Nanobody mutations against a Morganellaceae DUF1508 domain-containing protein

Target, a DUF1508 domain-containing protein from Morganellaceae: MAAGHYDLKKTKNGQFYFNLVAANGDIILSSEMYTTKAAANKGIHSVQVNSPDKTRHEVRKNKSGKPYFVLKARNHQIIAISETHANEASMKKSIQSVIKIGPTESIRDLTKQN

Starting nanobody (VHH): QVQLVESGGGLVQAGGSLRLSCAASGFTDGELQRNWFRRAPGKEREFVAAISWDGGNIFYTDSVQGRFTISRDHAKNTVSLQMNSLRPEDTAVYYCAAIIREGGGFSNYWGQGTRVTVSA

Predicted structure:
Amino acid sequence: MAAGHYDLKKTKNGQFYFNLVAANGDIILSSEMYTTKAAANKGIHSVQVNSPDKTRHEVRKNKSGKPYFVLKARNHQIIAISETHANEASMKKSIQSVIKIGPTESIRDLTKQN
Amino acid sequence: QVQLVESGGGLVQAGGSLRLSCAASGFTDGELQRNWFRRAPGKEREFVAAISWDGGNIFYTDSVQGRFTISRDHAKNTVSLQMNSLRPEDTAVYYCAAIIREGGGFSNYWGQGTRVTVSA
Repeated sequence: MAAGHYDLKKTKNGQFYFNLVAANGDIILSSEMYTTKAAANKGIHSVQVNSPDKTRHEVRKNKSGKPYFVLKARNHQIIAISETHANEASMKKSIQSVIKIGPTESIRDLTKQN
Repeated sequence: QVQLVESGGGLVQAGGSLRLSCAASGFTDGELQRNWFRRAPGKEREFVAAISWDGGNIFYTDSVQGRFTISRDHAKNTVSLQMNSLRPEDTAVYYCAAIIREGGGFSNYWGQGTRVTVSA
């Protein structure tokens, strides 16, 4: 069975964003803020297309030295970021999960719950 | 709150050089990356170059590889784009963008752009 899905959300200020959510409920990728739902849906499509390509995942460290990764489109724009991980092993597992589940077409539109 | 100000654009003949600067002010804590994009007349905005916060990840679009150099000055919170061997097809408005971790994701902040015109 498909293990994950996208949650499409709306902020209090009317901006849209999405998360890629693993089967266990963990948020494994977060998008930028969009001004329209249409733009957010295009963002989901971009993550679906780019996530299976391991070369689109770039490892980083934050100012505290904790690892995270970014997902990039072919034109090198960052299209999603991971949470900050405790260690590189956790980060690498999360990358593998994104590669596996990112192509899912399962999307939950949560914008009406606000 | 975050403001980006580009400078250094202008008119230059083909083969010439320009140096663009992008100074950031306001709260840039949590910045992940600084980007340059450009929009040529009648075209969509395209990625040009990127530099990560720590400078360890640098990337260029193919058409500028070897001619443009992106660099960061942490003390001034400024990113520069040195553009050498300019060609007429480099004519565009160049935009600086900063990617900053906020909330559960990130936000893009954009400057107003600086115009570069490369004459034959």

The site lay across several strands of the target and their adjoining loops. It included a charged stretch around target Glu58, Arg60 and Lys63, and a largely hydrophobic patch formed by target Tyr68 and Ile78 to Ile81. At the start, the binder's CDR1 and CDR2 loops met the charged stretch, CDR1 and CDR3 shared the patch, and CDR3 also ran beside target Ser30 to Met33. Numbering is sequential along each chain and follows no antibody scheme.

All structures and outcomes here were predicted computationally, and none was tested by experiment. Each design made one binder mutation in the working design, meaning the best sequence up to that point, and only improvements were carried forward.

The Ser52 to Asp variant was set against the starting design, and its predicted binding was inferior. In CDR2, Ser52 had rested against target Arg60. An aspartate might seem a natural partner for arginine, but the variant could not be placed reliably on the target, so no contacts were available to explain the loss.

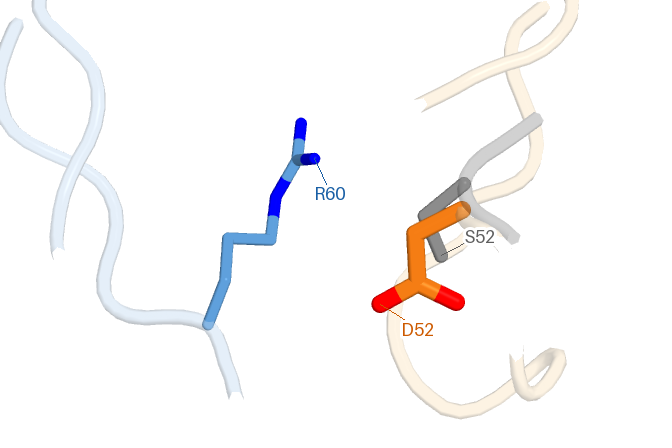
Binder Ser52 to Asp beside target Arg60, with the old side chain in gray, the new one in orange and the target in blue. Each close-up shows one of several predicted models, with close polar atoms joined by dashes; the text goes by what most predictions agree on, which may be fewer bonds.

Assessing Ser107 to Tyr suggested better predicted binding. The small CDR3 serine had only grazed target Met33, whereas tyrosine lay against target Met33 and Gln15 and formed a hydrogen bond with the latter. Its ring probably supplied useful packing surface while bringing a hydroxyl within reach of the glutamine. Tyr107 became part of the working design.

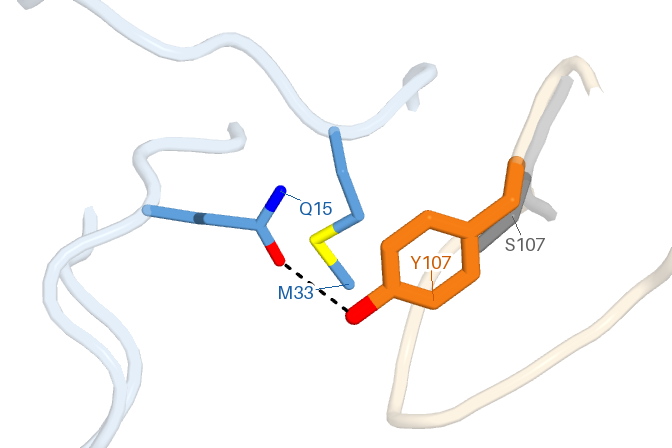
Binder Ser107 to Tyr with target Gln15 and Met33.

According to the prediction, Thr28 to Ser made the binder about as good at holding the target as before. Both versions of this CDR1 residue made only glancing contact with target Lys63, so the threonine's extra methyl group seemed to contribute little. Thr28 stayed.

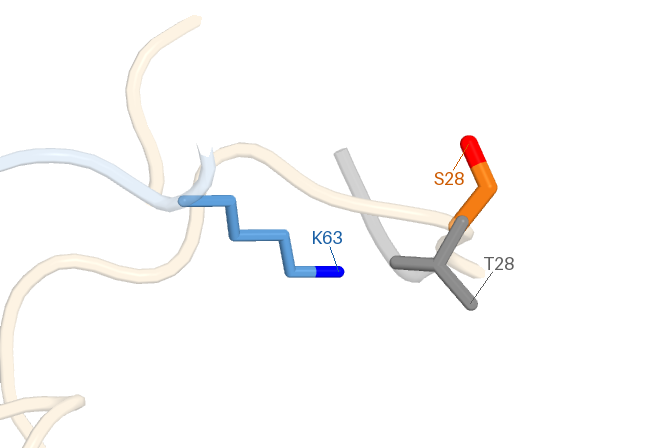
Binder Thr28 to Ser near target Lys63.

Phe106 to Asn was expected to weaken binding greatly. This CDR3 phenylalanine had packed against target Ser31, Glu32 and the whole run from Ile78 to Ile81, while its backbone formed hydrogen bonds with the backbone of target Ser31 and Met33. The asparagine variant gave no dependable binding arrangement. A small polar amide was presumably a poor substitute for a ring covering so much nonpolar surface, and Phe106 was retained.

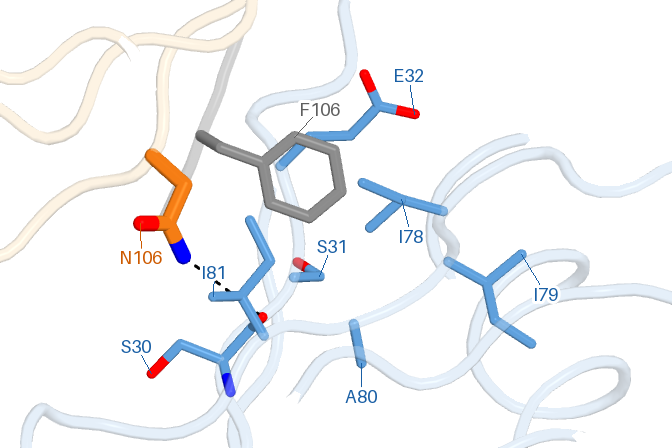
Binder Phe106 to Asn among target Ser30 to Glu32 and Ile78 to Ile81.

Predicted binding with Gly104 to His improved. The CDR3 glycine had offered a backbone hydrogen bond to target Ser30. Histidine kept it, added another to target Asn19, packed against target Ile27 and formed a hydrogen bond with target Glu83. An imidazole ring can both pack and form hydrogen bonds, which likely suited this mixed surface. His104 joined Tyr107 in the working design.

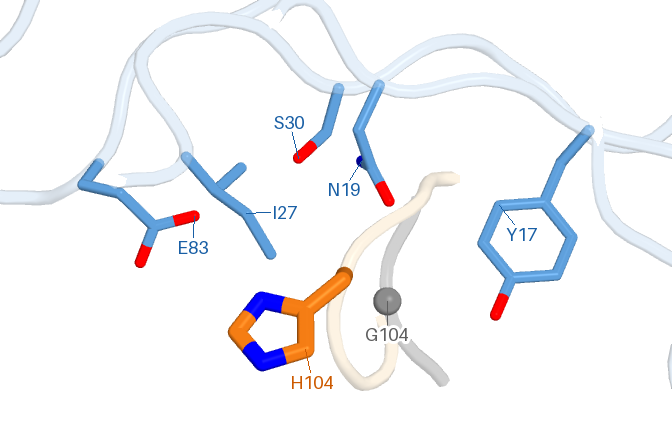
Binder Gly104 to His with target Tyr17, Asn19, Ile27, Ser30 and Glu83.

The modeled complex suggested that Tyr107 to Lys loosened binding relative to the working design. Lysine scarcely reached target Gln15, giving up the tyrosine's hydrogen bond there and its packing against target Met33. Elsewhere, binder Asp29 lost its salt bridge to target Lys63, and binder His104 lost its contacts with target Asn19 and Ile27. A flexible, charged chain apparently could not stand in for the ring.

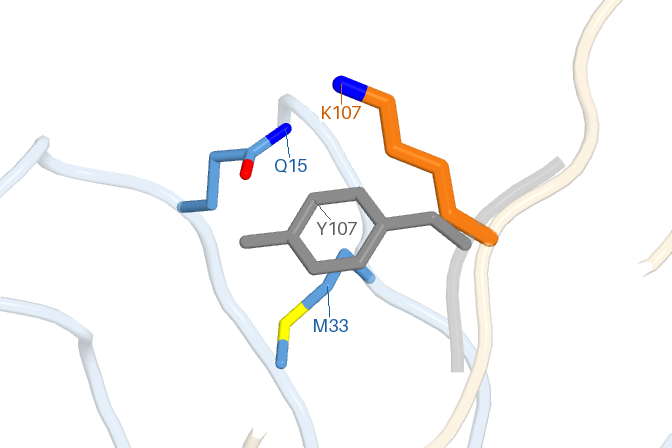
Binder Tyr107 to Lys beside target Gln15 and Met33.

Compared with the working design, the Gly105 to Leu variant had inferior computed binding. The CDR3 glycine had brushed target Ser30, Ser31, Met33 and Ile81. Leucine packed against target Tyr17 and Met33, and binder Phe106 gained contact with target Ser30. However, binder Gln33 and Arg101 lost their packing against target Ile78 and Ile81, respectively, and binder His104 lost its bond to target Asn19. The loop may have needed glycine's small size or flexibility to seat its other residues.

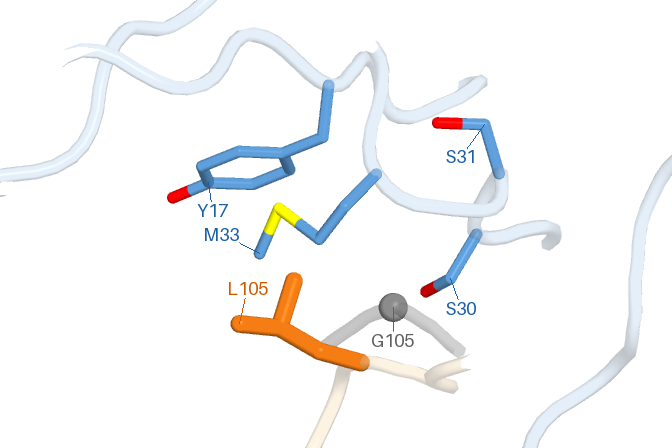
Binder Gly105 to Leu with target Tyr17, Ser30, Ser31 and Met33.

Evaluation of Asn57 to Glu pointed to poorer predicted binding. In CDR2, asparagine had formed a hydrogen bond with target Glu58 and leaned against target Glu58 and Arg60. Glutamate lost these interactions and only skimmed target Val59 and Arg60. Repulsion from the target's glutamate was a plausible cause, despite the arginine close by.

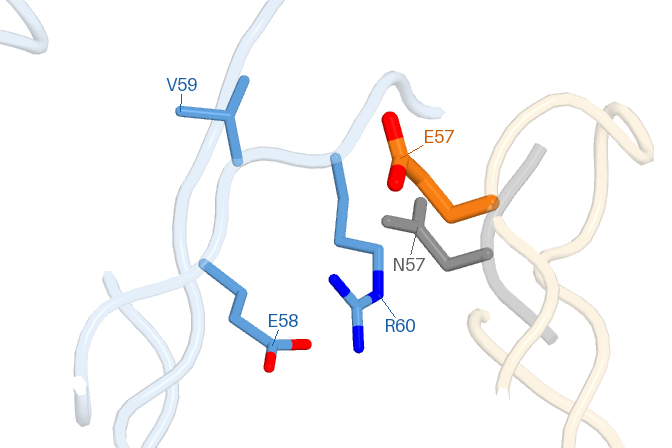
Binder Asn57 to Glu near target Glu58, Val59 and Arg60.

According to the prediction, Arg101 to Phe made the binder worse at holding the target. Both residues packed against target Ile81 from CDR3, but only arginine formed a hydrogen bond with the backbone of target Ser82. Binder His104 also exchanged its contacts with target Asn19 and Ile27 for packing against target Tyr17, and binder Asn57 came away from target Arg60. Nonpolar contact alone seemed insufficient here, since a phenyl ring has no donor to replace arginine's.

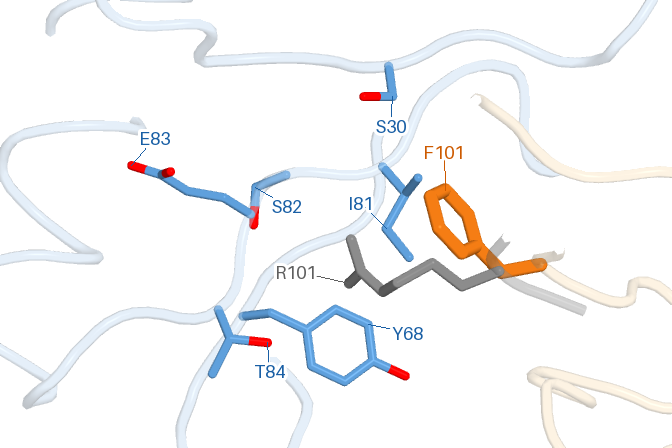
Binder Arg101 to Phe with target Ser30, Tyr68 and Ile81 to Thr84.

Tyr107 to Arg was expected to weaken binding. Arginine preserved the packing against target Met33 but did not form the tyrosine's hydrogen bond with target Gln15. Binder Asn57 also lost contact with target Arg60, and binder His104 lost its bond to target Asn19. Although arginine has several hydrogen bond donors, its shape or charge probably suited this spot less well.

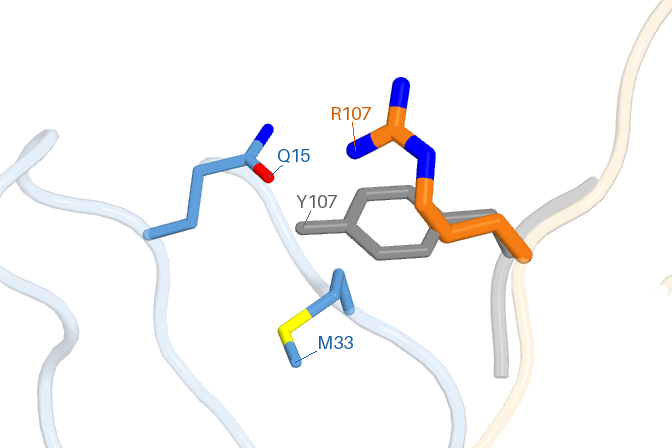
Binder Tyr107 to Arg alongside target Gln15 and Met33.

Modeled binding with Leu32 to Ser worsened. The CDR1 leucine had nestled against target Tyr68 and Ile81 and made a backbone hydrogen bond to target Arg60, while serine held no consistent contact. Binder Phe106 gained packing against target Ser30, but binder Asp29 lost its salt bridge and binder Asn57 lost its hold on target Glu58. Hydrophobic packing at binder position 32 may therefore have helped steady both CDR1 and CDR2.

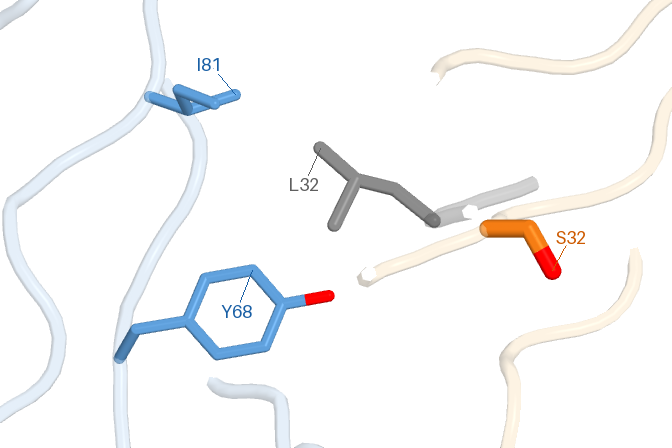
Binder Leu32 to Ser facing target Tyr68 and Ile81.

In the modeled complex, Gln33 to Glu loosened binding compared with the working design. The CDR1 glutamine had formed a hydrogen bond with target Arg60 and packed against target Ile78. Glutamate kept the packing and made salt bridges with target Arg60 and Lys72, but it also sat close to the negatively charged target Glu58, which lost its hydrogen bond with binder Asn57. That repulsion, perhaps with the cost of removing water from a charge, appeared to outweigh the new salt bridges.

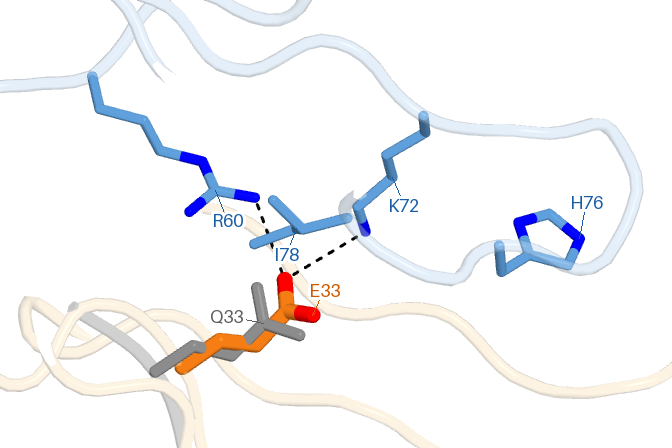
Binder Gln33 to Glu among target Arg60, Lys72, His76 and Ile78.

The Leu32 to Met variant was set against the working design, and its predicted binding was essentially indistinguishable. Methionine reproduced the packing against target Tyr68 and Ile81 and the backbone bond to target Arg60, plausibly because it is nonpolar and of similar size. Binder His104 shifted from target Asn19 and Ile27 toward target Tyr17 and Met33, and binder Asn57 left target Arg60, with no evident net effect. The mutation was not adopted.

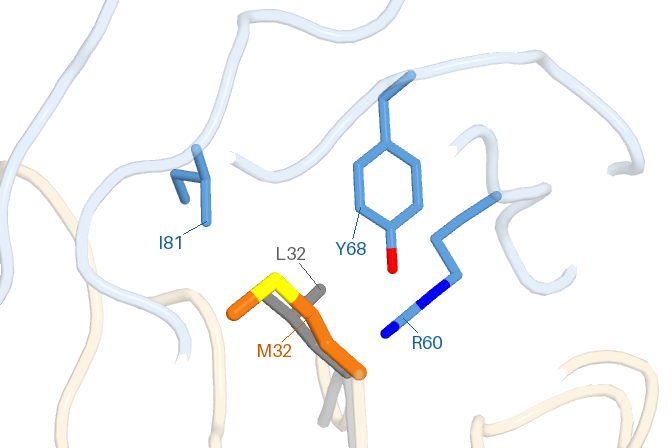
Binder Leu32 to Met with target Arg60, Tyr68 and Ile81.

Assessing Asp29 to Phe suggested poorer computed binding. The CDR1 aspartate had held target Lys63 through a salt bridge and a backbone hydrogen bond, whereas phenylalanine made only faint contact with it. Binder His104 also lost its interactions with target Asn19 and Ile27. The ring likely removed a favorable polar pairing without finding a surface to cover in return.

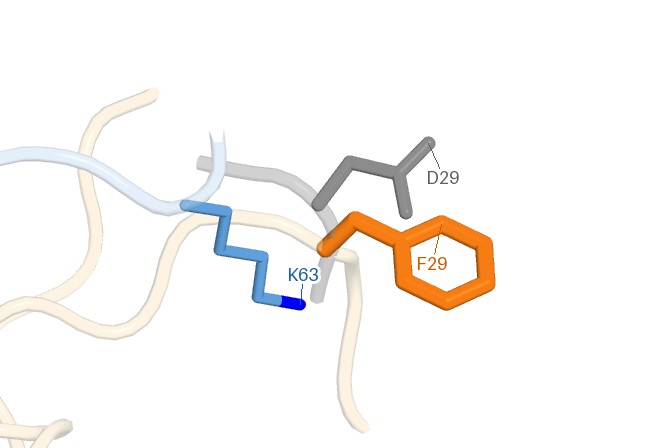
Binder Asp29 to Phe next to target Lys63.

According to the prediction, Leu32 to Trp made the binder far worse at holding the target. Leucine had fitted against target Tyr68 and Ile81, but no trustworthy placement of the binder emerged with tryptophan. Since methionine had been tolerated, the large, rigid indole may have been too bulky, though there were no reliable contacts to confirm this.

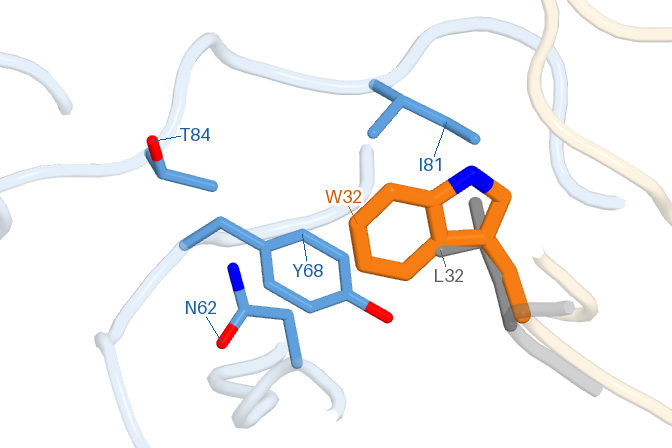
Binder Leu32 to Trp with target Asn62, Tyr68, Ile81 and Thr84.

Phe59 to Trp was expected to weaken binding. In the working design, this CDR2 phenylalanine rested against target Glu58. Tryptophan kept that contact and also reached target Lys72 and His76. The contacts did not explain the decline, and touching more of the target brought no advantage here.

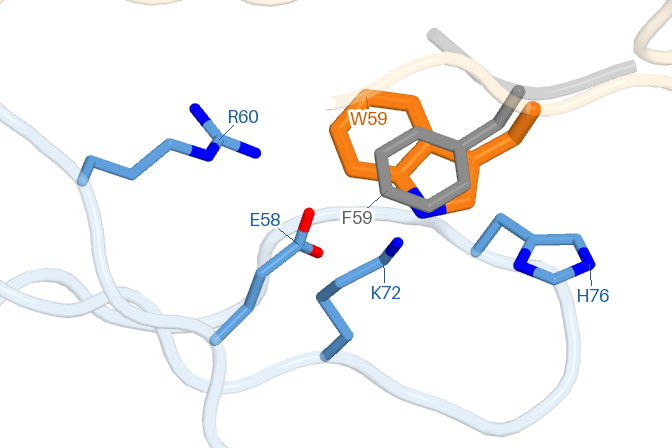
Binder Phe59 to Trp near target Glu58, Arg60, Lys72 and His76.

Computed binding with Asp54 to Tyr worsened. The CDR2 aspartate had hardly met target Lys61, while tyrosine packed against target Asn62 and Lys63. At the same time, neighboring binder Trp53 lost its packing against target Lys63, binder Asn57 left target Arg60, and binder His104 lost its bond to target Asn19. The new ring may have competed with the tryptophan for the same surface.

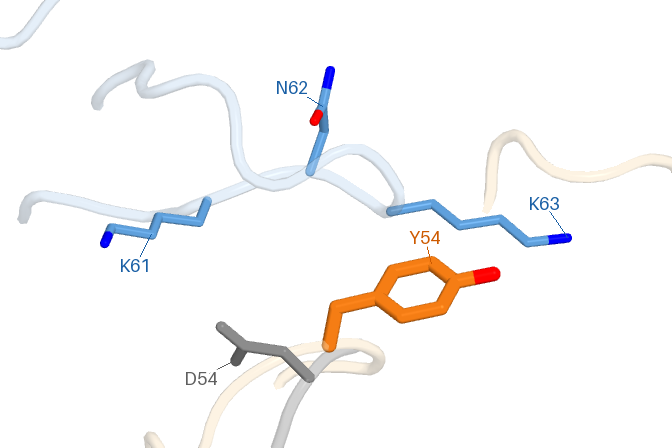
Binder Asp54 to Tyr beside target Lys61, Asn62 and Lys63.

The modeled complex suggested that Tyr107 to Leu, versus the working design, loosened binding. Leucine still lay against target Met33, but its side chain could offer no hydrogen bond to target Gln15. Binder Asn57 lost contact with target Arg60, as did binder His104 with target Asn19 and Ile27. Taken with serine, lysine and arginine, this implied that the position benefited from tyrosine's combination of a ring and a polar tip.

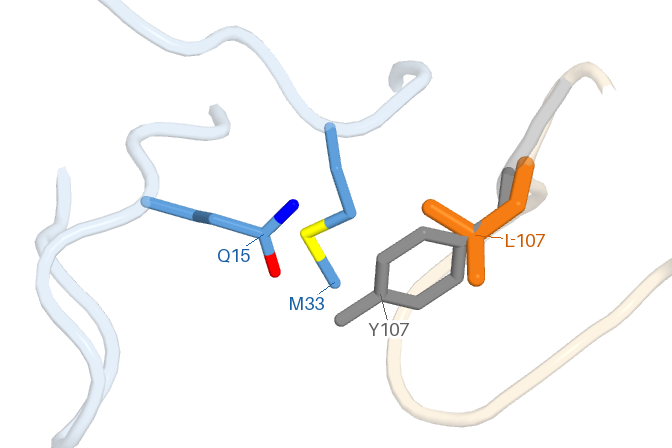
Binder Tyr107 to Leu with target Gln15 and Met33.

Set against the working design, the Leu32 to Ile variant had far superior predicted binding. Isoleucine kept the same packing partners, target Tyr68 and Ile81, and the same backbone bond to target Arg60. Nearby, binder Asp29 traded its salt bridge with target Lys63 for a packing contact. These contacts did not explain so large a gain. Branching closer to the backbone may have fitted the patch more snugly or steadied CDR1 better than leucine or methionine did. Ile32 was kept.

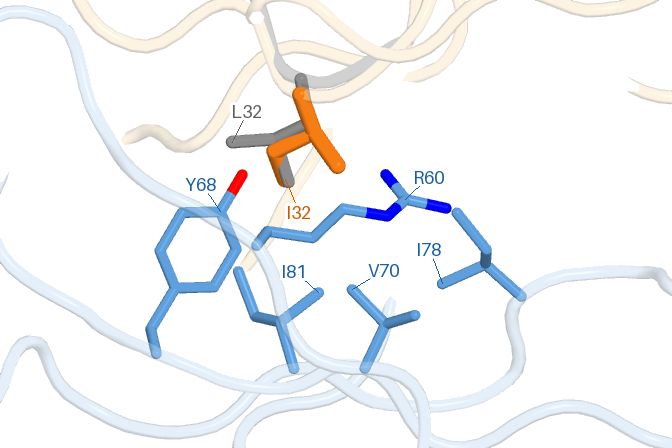
Binder Leu32 to Ile among target Arg60, Tyr68, Val70, Ile78 and Ile81.

The best design overall carried Leu32 to Ile, Gly104 to His and Ser107 to Tyr. It was predicted to bind far better than the starting nanobody, and its interface was modeled with confidence.

Final sequence: QVQLVESGGGLVQAGGSLRLSCAASGFTDGEIQRNWFRRAPGKEREFVAAISWDGGNIFYTDSVQGRFTISRDHAKNTVSLQMNSLRPEDTAVYYCAAIIREGHGFYNYWGQGTRVTVSA

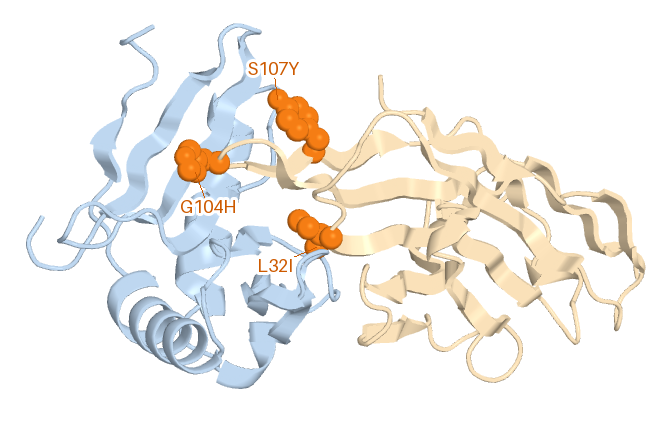
The whole final complex, with the target in pale blue, the binder in pale orange and the changed binder side chains Ile32, His104 and Tyr107 as orange spheres.

Taken together, the predictions favored a binder that covered the target's hydrophobic patch with nonpolar side chains of suitable size. Binder Phe106 spanned target Ile78 to Ile81 while pairing its backbone with target Ser31 and Met33. Binder position 32 needed a medium-sized hydrophobic residue against target Tyr68 and Ile81, with isoleucine well ahead of leucine and methionine. Serine there was unfavorable, and the largest predicted losses came from tryptophan there and from asparagine at binder position 106.

Around that core, the predictions favored CDR3 residues able to both pack and form hydrogen bonds. These were histidine at 104 toward target Asn19, Ile27, Ser30 and Glu83, arginine at 101 toward target Ile81 and Ser82, and tyrosine at 107 against target Met33. The tyrosine's bond to target Gln15 was absent from the final model, so its ring may have mattered more than that bond.

Along the charged stretch, the predictions favored neutral polar residues at binder positions 33, 52 and 57. Each acidic replacement near target Glu58 and Arg60 fared worse, even one that formed salt bridges, although aspartate was preferred to phenylalanine at binder position 29, opposite target Lys63. They also argued against the larger side chains tried at binder positions 54, 59 and 105, each of which made new contacts and still weakened predicted binding.